# A nanobody against a Marinobacter beta-lactamase hydrolase-like protein

The starting design was a 113-residue nanobody that laid its three CDR loops and part of its framework across a strand and a helix of a beta-lactamase hydrolase-like protein from Marinobacter. All structures and binding outcomes here were computed, not measured.

Target sequence: MFATVCDYGHLFSKSIPGDEAVDLRKIDDRISVTPQIQIADLPAIASLGFKTLVANRPDNEEPGQPLMAGIEEAAREHGLQWVYMPVASGNISDDDVERFGAMIRTADAPVLAFCRSGTRCTVLWALSSAGETPAKEIFEKAQSAGYDISGIAPRLAQRAQKNS

Starting design: QVQLQESGGGLVQPGGSLRLSCAASGTESFRNFIGWYRQAPGKERELVASITRRGNTYYAESVEGRFTISRDNVKNTLYLQMNSLKPEDTAMYYCRDFGPTSWGQGTQVTVSS

Residues are numbered sequentially along each chain, not by an antibody scheme. Each design was made from the best one so far, called the baseline.

## CDR2 and CDR3 against the strand and helix

The first design combined T52H and G99K. Binder T52 had hydrogen-bonded to target Q81 and rested against T106, while the backbone of binder G99 bonded to target R99. With these changes, predicted binding appeared greatly diminished. No reliable pose emerged, perhaps because these sites lacked room for large side chains.

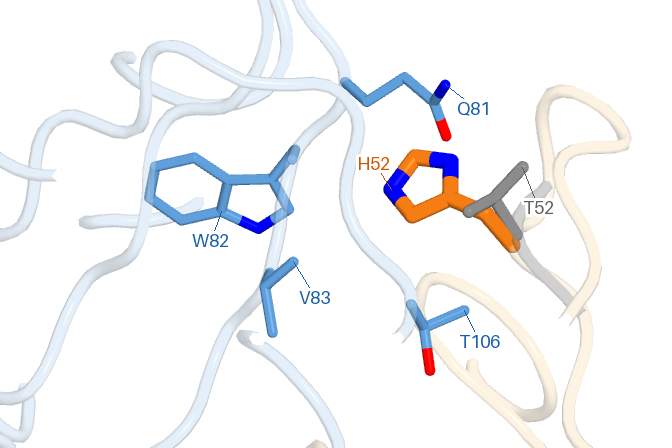
T52H is overlaid on the baseline pose near target Q81 and T106, with the old side chain gray, the new one orange and target residues blue. Here and below, any dashes link polar atoms that lie close in one sampled model; only those that persist from model to model count as bonds in the text.

Next, T52Y altered the same threonine, and P100I replaced a proline lying against target Y84 and P86. For this variant, binding was predicted to deteriorate sharply. Its placement was uncertain; tyrosine's bulk or the loss of proline's rigidity could have been responsible.

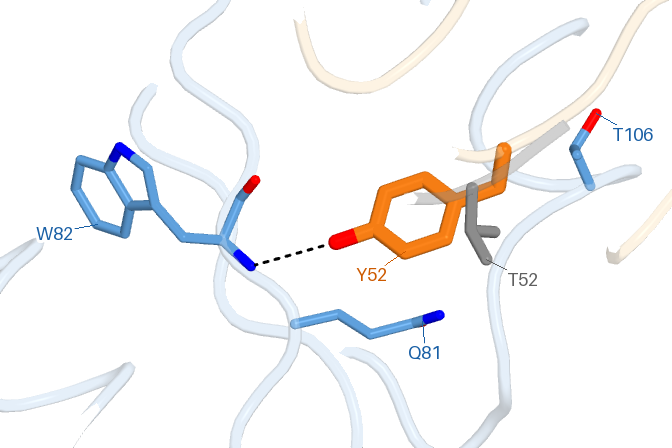
T52Y is shown with target Q81, W82 and T106.

F98W and G99N changed neighboring CDR3 residues whose backbones bonded to target R99. The F98 ring had also nestled against target M85, A102 and M103. The predicted outcome was a large loss of affinity. No dependable structure resulted, though tryptophan may have been too large for that hydrophobic patch.

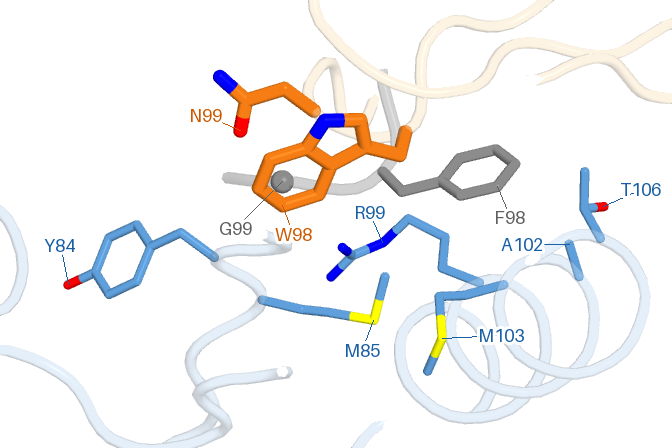
F98W and G99N appear among target M85, R99, A102 and M103.

F98L made that phenylalanine smaller, while Y58V replaced a tyrosine resting on target R105 and T106. Compared with the baseline, this binder showed a steep loss of computed affinity. It found no convincing pose, suggesting that at least one of the rings supplied important packing.

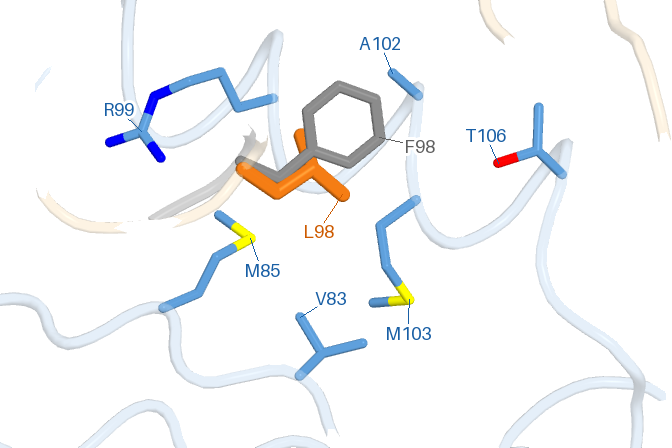
F98L is drawn beside target M85, A102 and M103.

## Around the target's Q81 and D108

R54N came with Y58R. Binder R54 had touched target Q81, bonded to the G79 backbone and formed a salt bridge with D108; binder Y58 lay on target R105 and T106. Calculations indicated that the pair disfavored complex formation. N54 kept only the Q81 contact. R58 took over the salt bridge and still touched T106, but left R105, possibly repelled by its like charge.

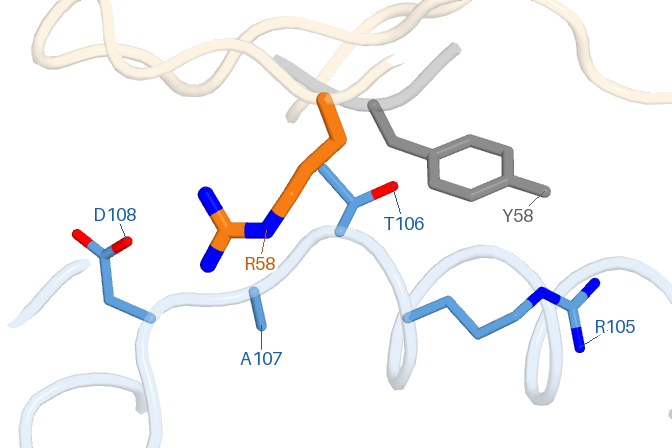
Y58R is shown with target R105, T106 and D108.

R54N was then paired with G99S, replacing the same arginine and the glycine bonded to target R99. In the model, this appeared to boost binding greatly, and both changes entered the baseline. N54 again touched Q81, while S99 hydrogen-bonded to the backbone of target Y84. Binder R96 gained a salt bridge to target E98 and contact with R99, and binder F33 shifted from target Q81, V83 and A107 to A102. Since R54N had also featured in a loss, serine's small, hydrogen-bonding side chain was a plausible contributor, though it was never tested alone.

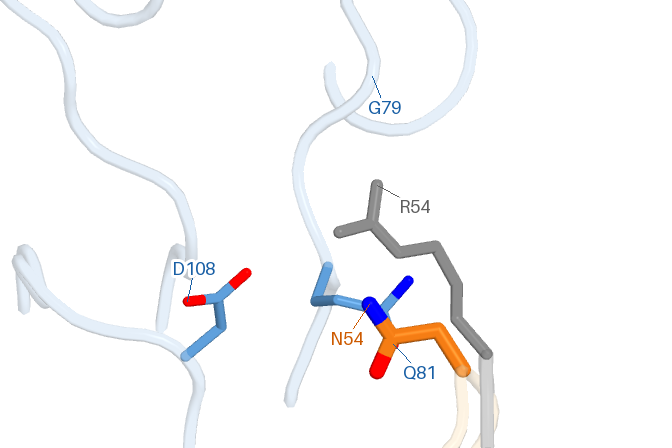
R54N appears beside target G79, Q81 and D108.

## CDR1 and the neighboring loops

N32I replaced an asparagine that grazed target W82, V83 and Y84, and F33L a ring lying against target M85, A102 and M103. In their presence, modelled binding appeared much diminished. No trustworthy pose remained; leucine may have covered the hydrophobic surface less well than phenylalanine.

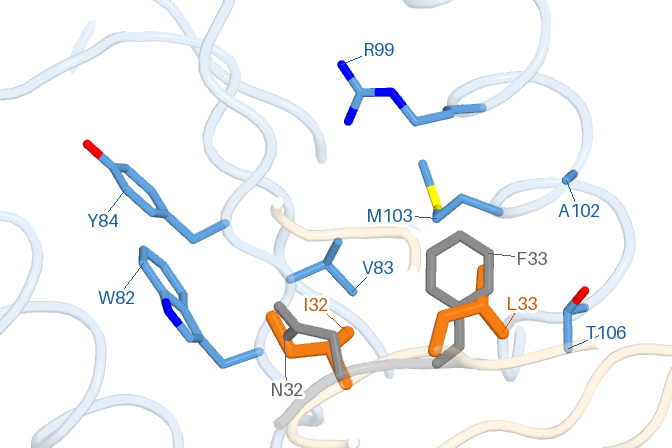
N32I and F33L are overlaid on the baseline pose near target W82, Y84 and M103.

R31S was joined by Y58V. Binder R31 had formed a salt bridge with target E72, close to the like-charged R76, while binder Y58 leaned on target R105 and T106. For this variant, binding was expected to deteriorate. V58 kept both neighbors, but S31 made no lasting contact and binder L47 left target A102. New polar contacts elsewhere apparently did not compensate.

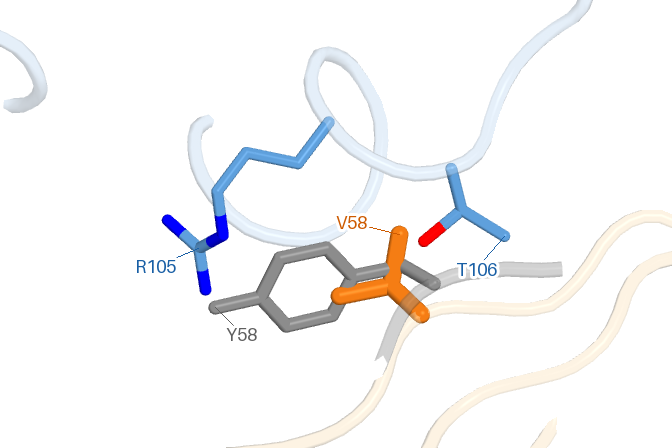
Y58V is drawn with target R105 and T106.

N32K and S99R replaced the asparagine skimming the target strand and the serine bonded to target Y84. The prediction was a large loss of affinity. The pose was unresolved, but long, positive side chains may have been unwelcome near target R76 and R99.

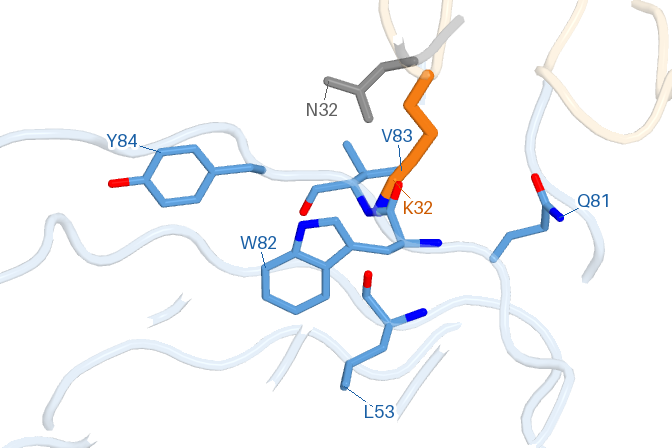
N32K is overlaid on the baseline pose beside target Q81, W82, V83 and Y84.

In CDR2, I51K changed a residue that only brushed target T106, and N54F one that rested on target Q81. Relative to the baseline, this binder showed much lower predicted affinity. Both contacts persisted, so they did little to explain the drop, although packing shifted around binder F33 and F98. Lysine might have disturbed the nanobody's own hydrophobic packing.

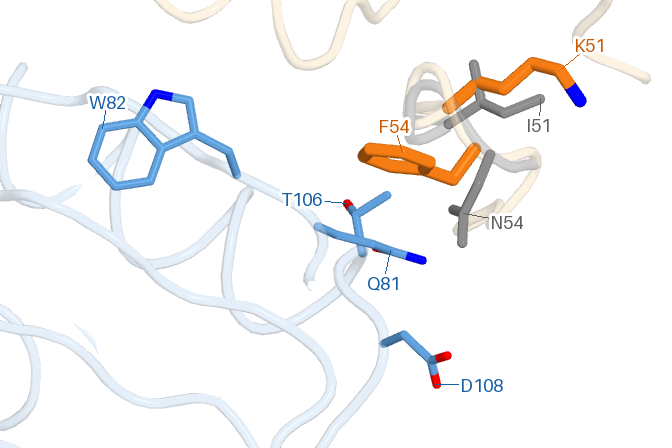
I51K and N54F appear with target Q81, T106 and D108.

R31H replaced the partner of target E72, while T101Y enlarged a residue at the fringe of target D95 and R99. Calculations indicated that these changes disfavored the complex. Y101 settled against R99 and binder F98 reached target M85, but H31 held no steady contact. Losing the salt bridge may have outweighed the added packing.

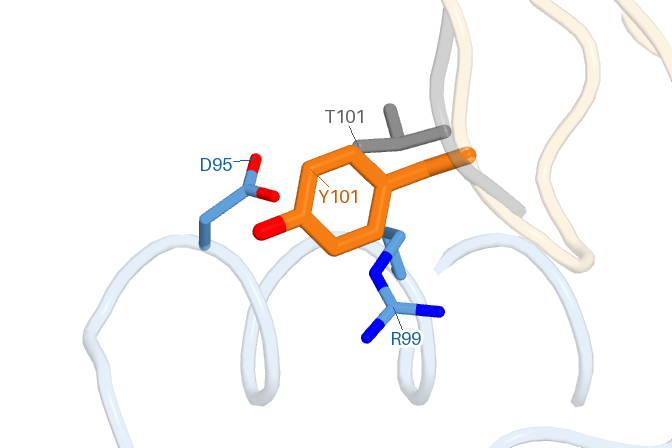
T101Y is shown beside target D95 and R99.

R31S was next combined with Y58K, changing the arginine paired with target E72 and the tyrosine on target R105 and T106. In the model, this appeared to compromise binding severely. The binder could not be placed reliably. Because R31S had fared less badly with valine at 58, lysine seemed the poorer choice, perhaps owing to the positive R105 nearby.

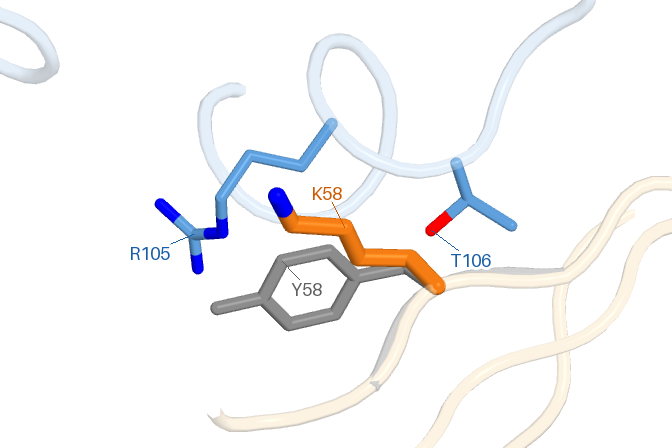
Y58K is overlaid on the baseline pose near target R105 and T106.

R31D and S99A changed the residues bonded to target E72 and Y84, respectively. With both present, predicted binding appeared greatly diminished. D31 had no stable partner, and A99 merely grazed target R99. Aspartate probably repelled E72, and alanine lacked serine's hydrogen-bonding hydroxyl.

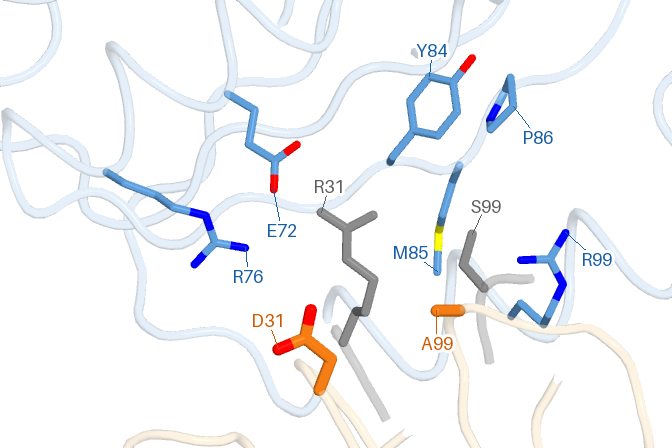
R31D and S99A are drawn with target E72, R76, Y84 and R99.

R31K again altered the partner of target E72, and T57S trimmed a residue that scarcely reached target T106. For this variant, computed binding persisted about unchanged, and the baseline was kept. K31 preserved the salt bridge, S57 stayed peripheral, and binder N54 and N56 gained hydrogen bonds. Positive charge at 31 seemed to matter more than arginine's shape.

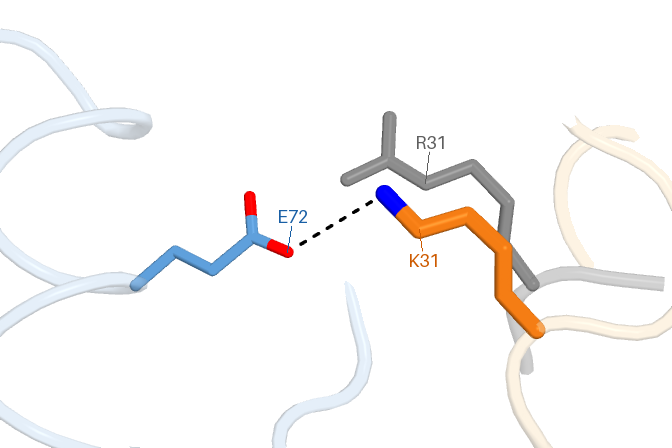
R31K is shown with target E72.

N32M and N54S replaced the asparagines that skimmed target W82 to Y84 and rested on Q81. The predicted outcome was a large loss of affinity. M32 lay against target V83, and S54 traded Q81 for a hydrogen bond to target D108. These contacts did not account for so large a drop.

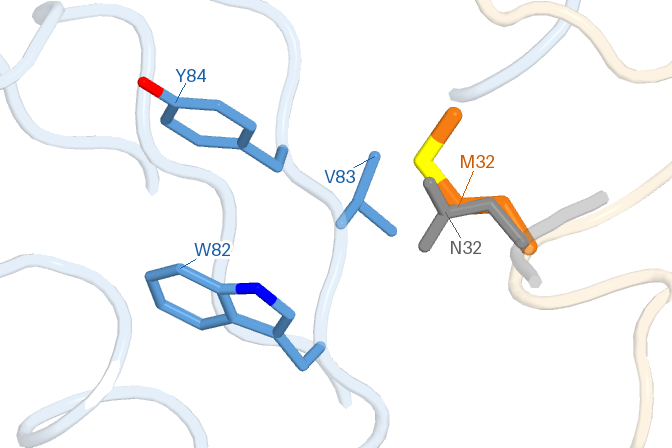
N32M appears beside target W82, V83 and Y84.

N32D changed that same lightly engaged CDR1 asparagine, and T52N the binder threonine resting on target T106. Compared with the baseline, this binder showed a gain in predicted affinity, and both changes were kept. D32 formed a salt bridge with target R76, touched Q81 and hydrogen-bonded to the W82 backbone. N52 touched target Q81 and bonded to D108 and the T106 backbone. Binder F33 moved from target A102 onto target T52, V83 and A107, while binder Y58 and F98 each lost some packing. Compact polar groups probably suited this charged edge, though neither change could be credited separately.

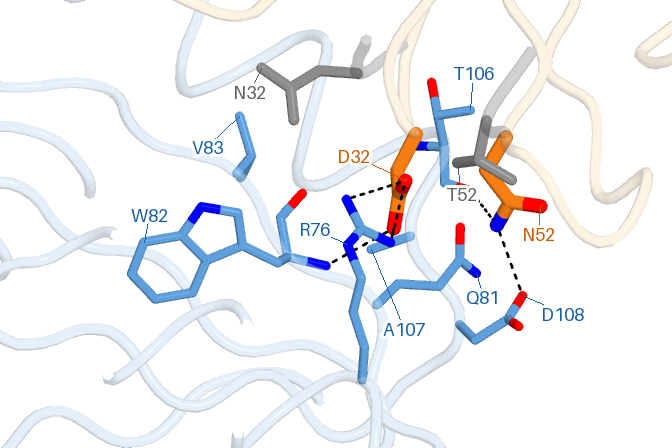
N32D and T52N are shown with target R76, Q81, W82, T106 and D108.

## The whole interface

The best design carried N32D, T52N, R54N and G99S. Its interface was modelled confidently, and its predicted binding was far better than the starting design's.

Final design: QVQLQESGGGLVQPGGSLRLSCAASGTESFRDFIGWYRQAPGKERELVASINRNGNTYYAESVEGRFTISRDNVKNTLYLQMNSLKPEDTAMYYCRDFSPTSWGQGTQVTVSS

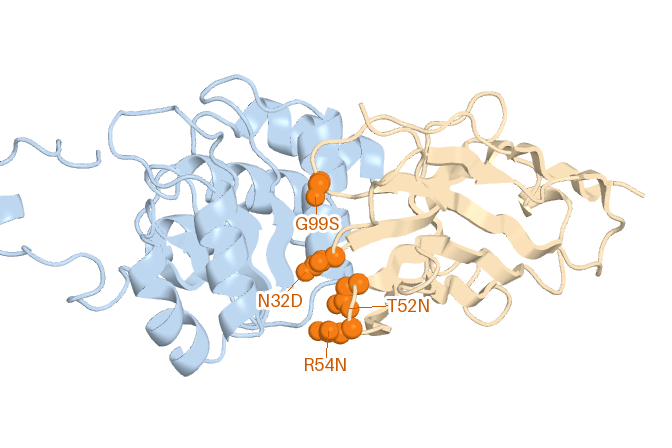
The final complex is shown with the target pale blue, the binder pale orange and the changed side chains as orange spheres.

The predictions favored an aromatic center, with binder F33 and F98 covering the patch around target V83, A102 and M103, flanked by binder Y58 and P100. Binder Y37 and R96 engaged the helix's acidic residues. Around this center, they favored short polar side chains: aspartate at 32 facing target R76, and asparagines at 52 and 54 facing target Q81 and D108. Serine at 99 and a positive residue at 31 were also preferred, although neither was among the final pose's main contacts.

Designs fared worse with rings at 52 or 54, hydrophobic or positive residues at 32, side chains larger than serine at 99, or replacements for F33, Y58 or F98. Because every change came in a pair, these position-by-position preferences remained inferences.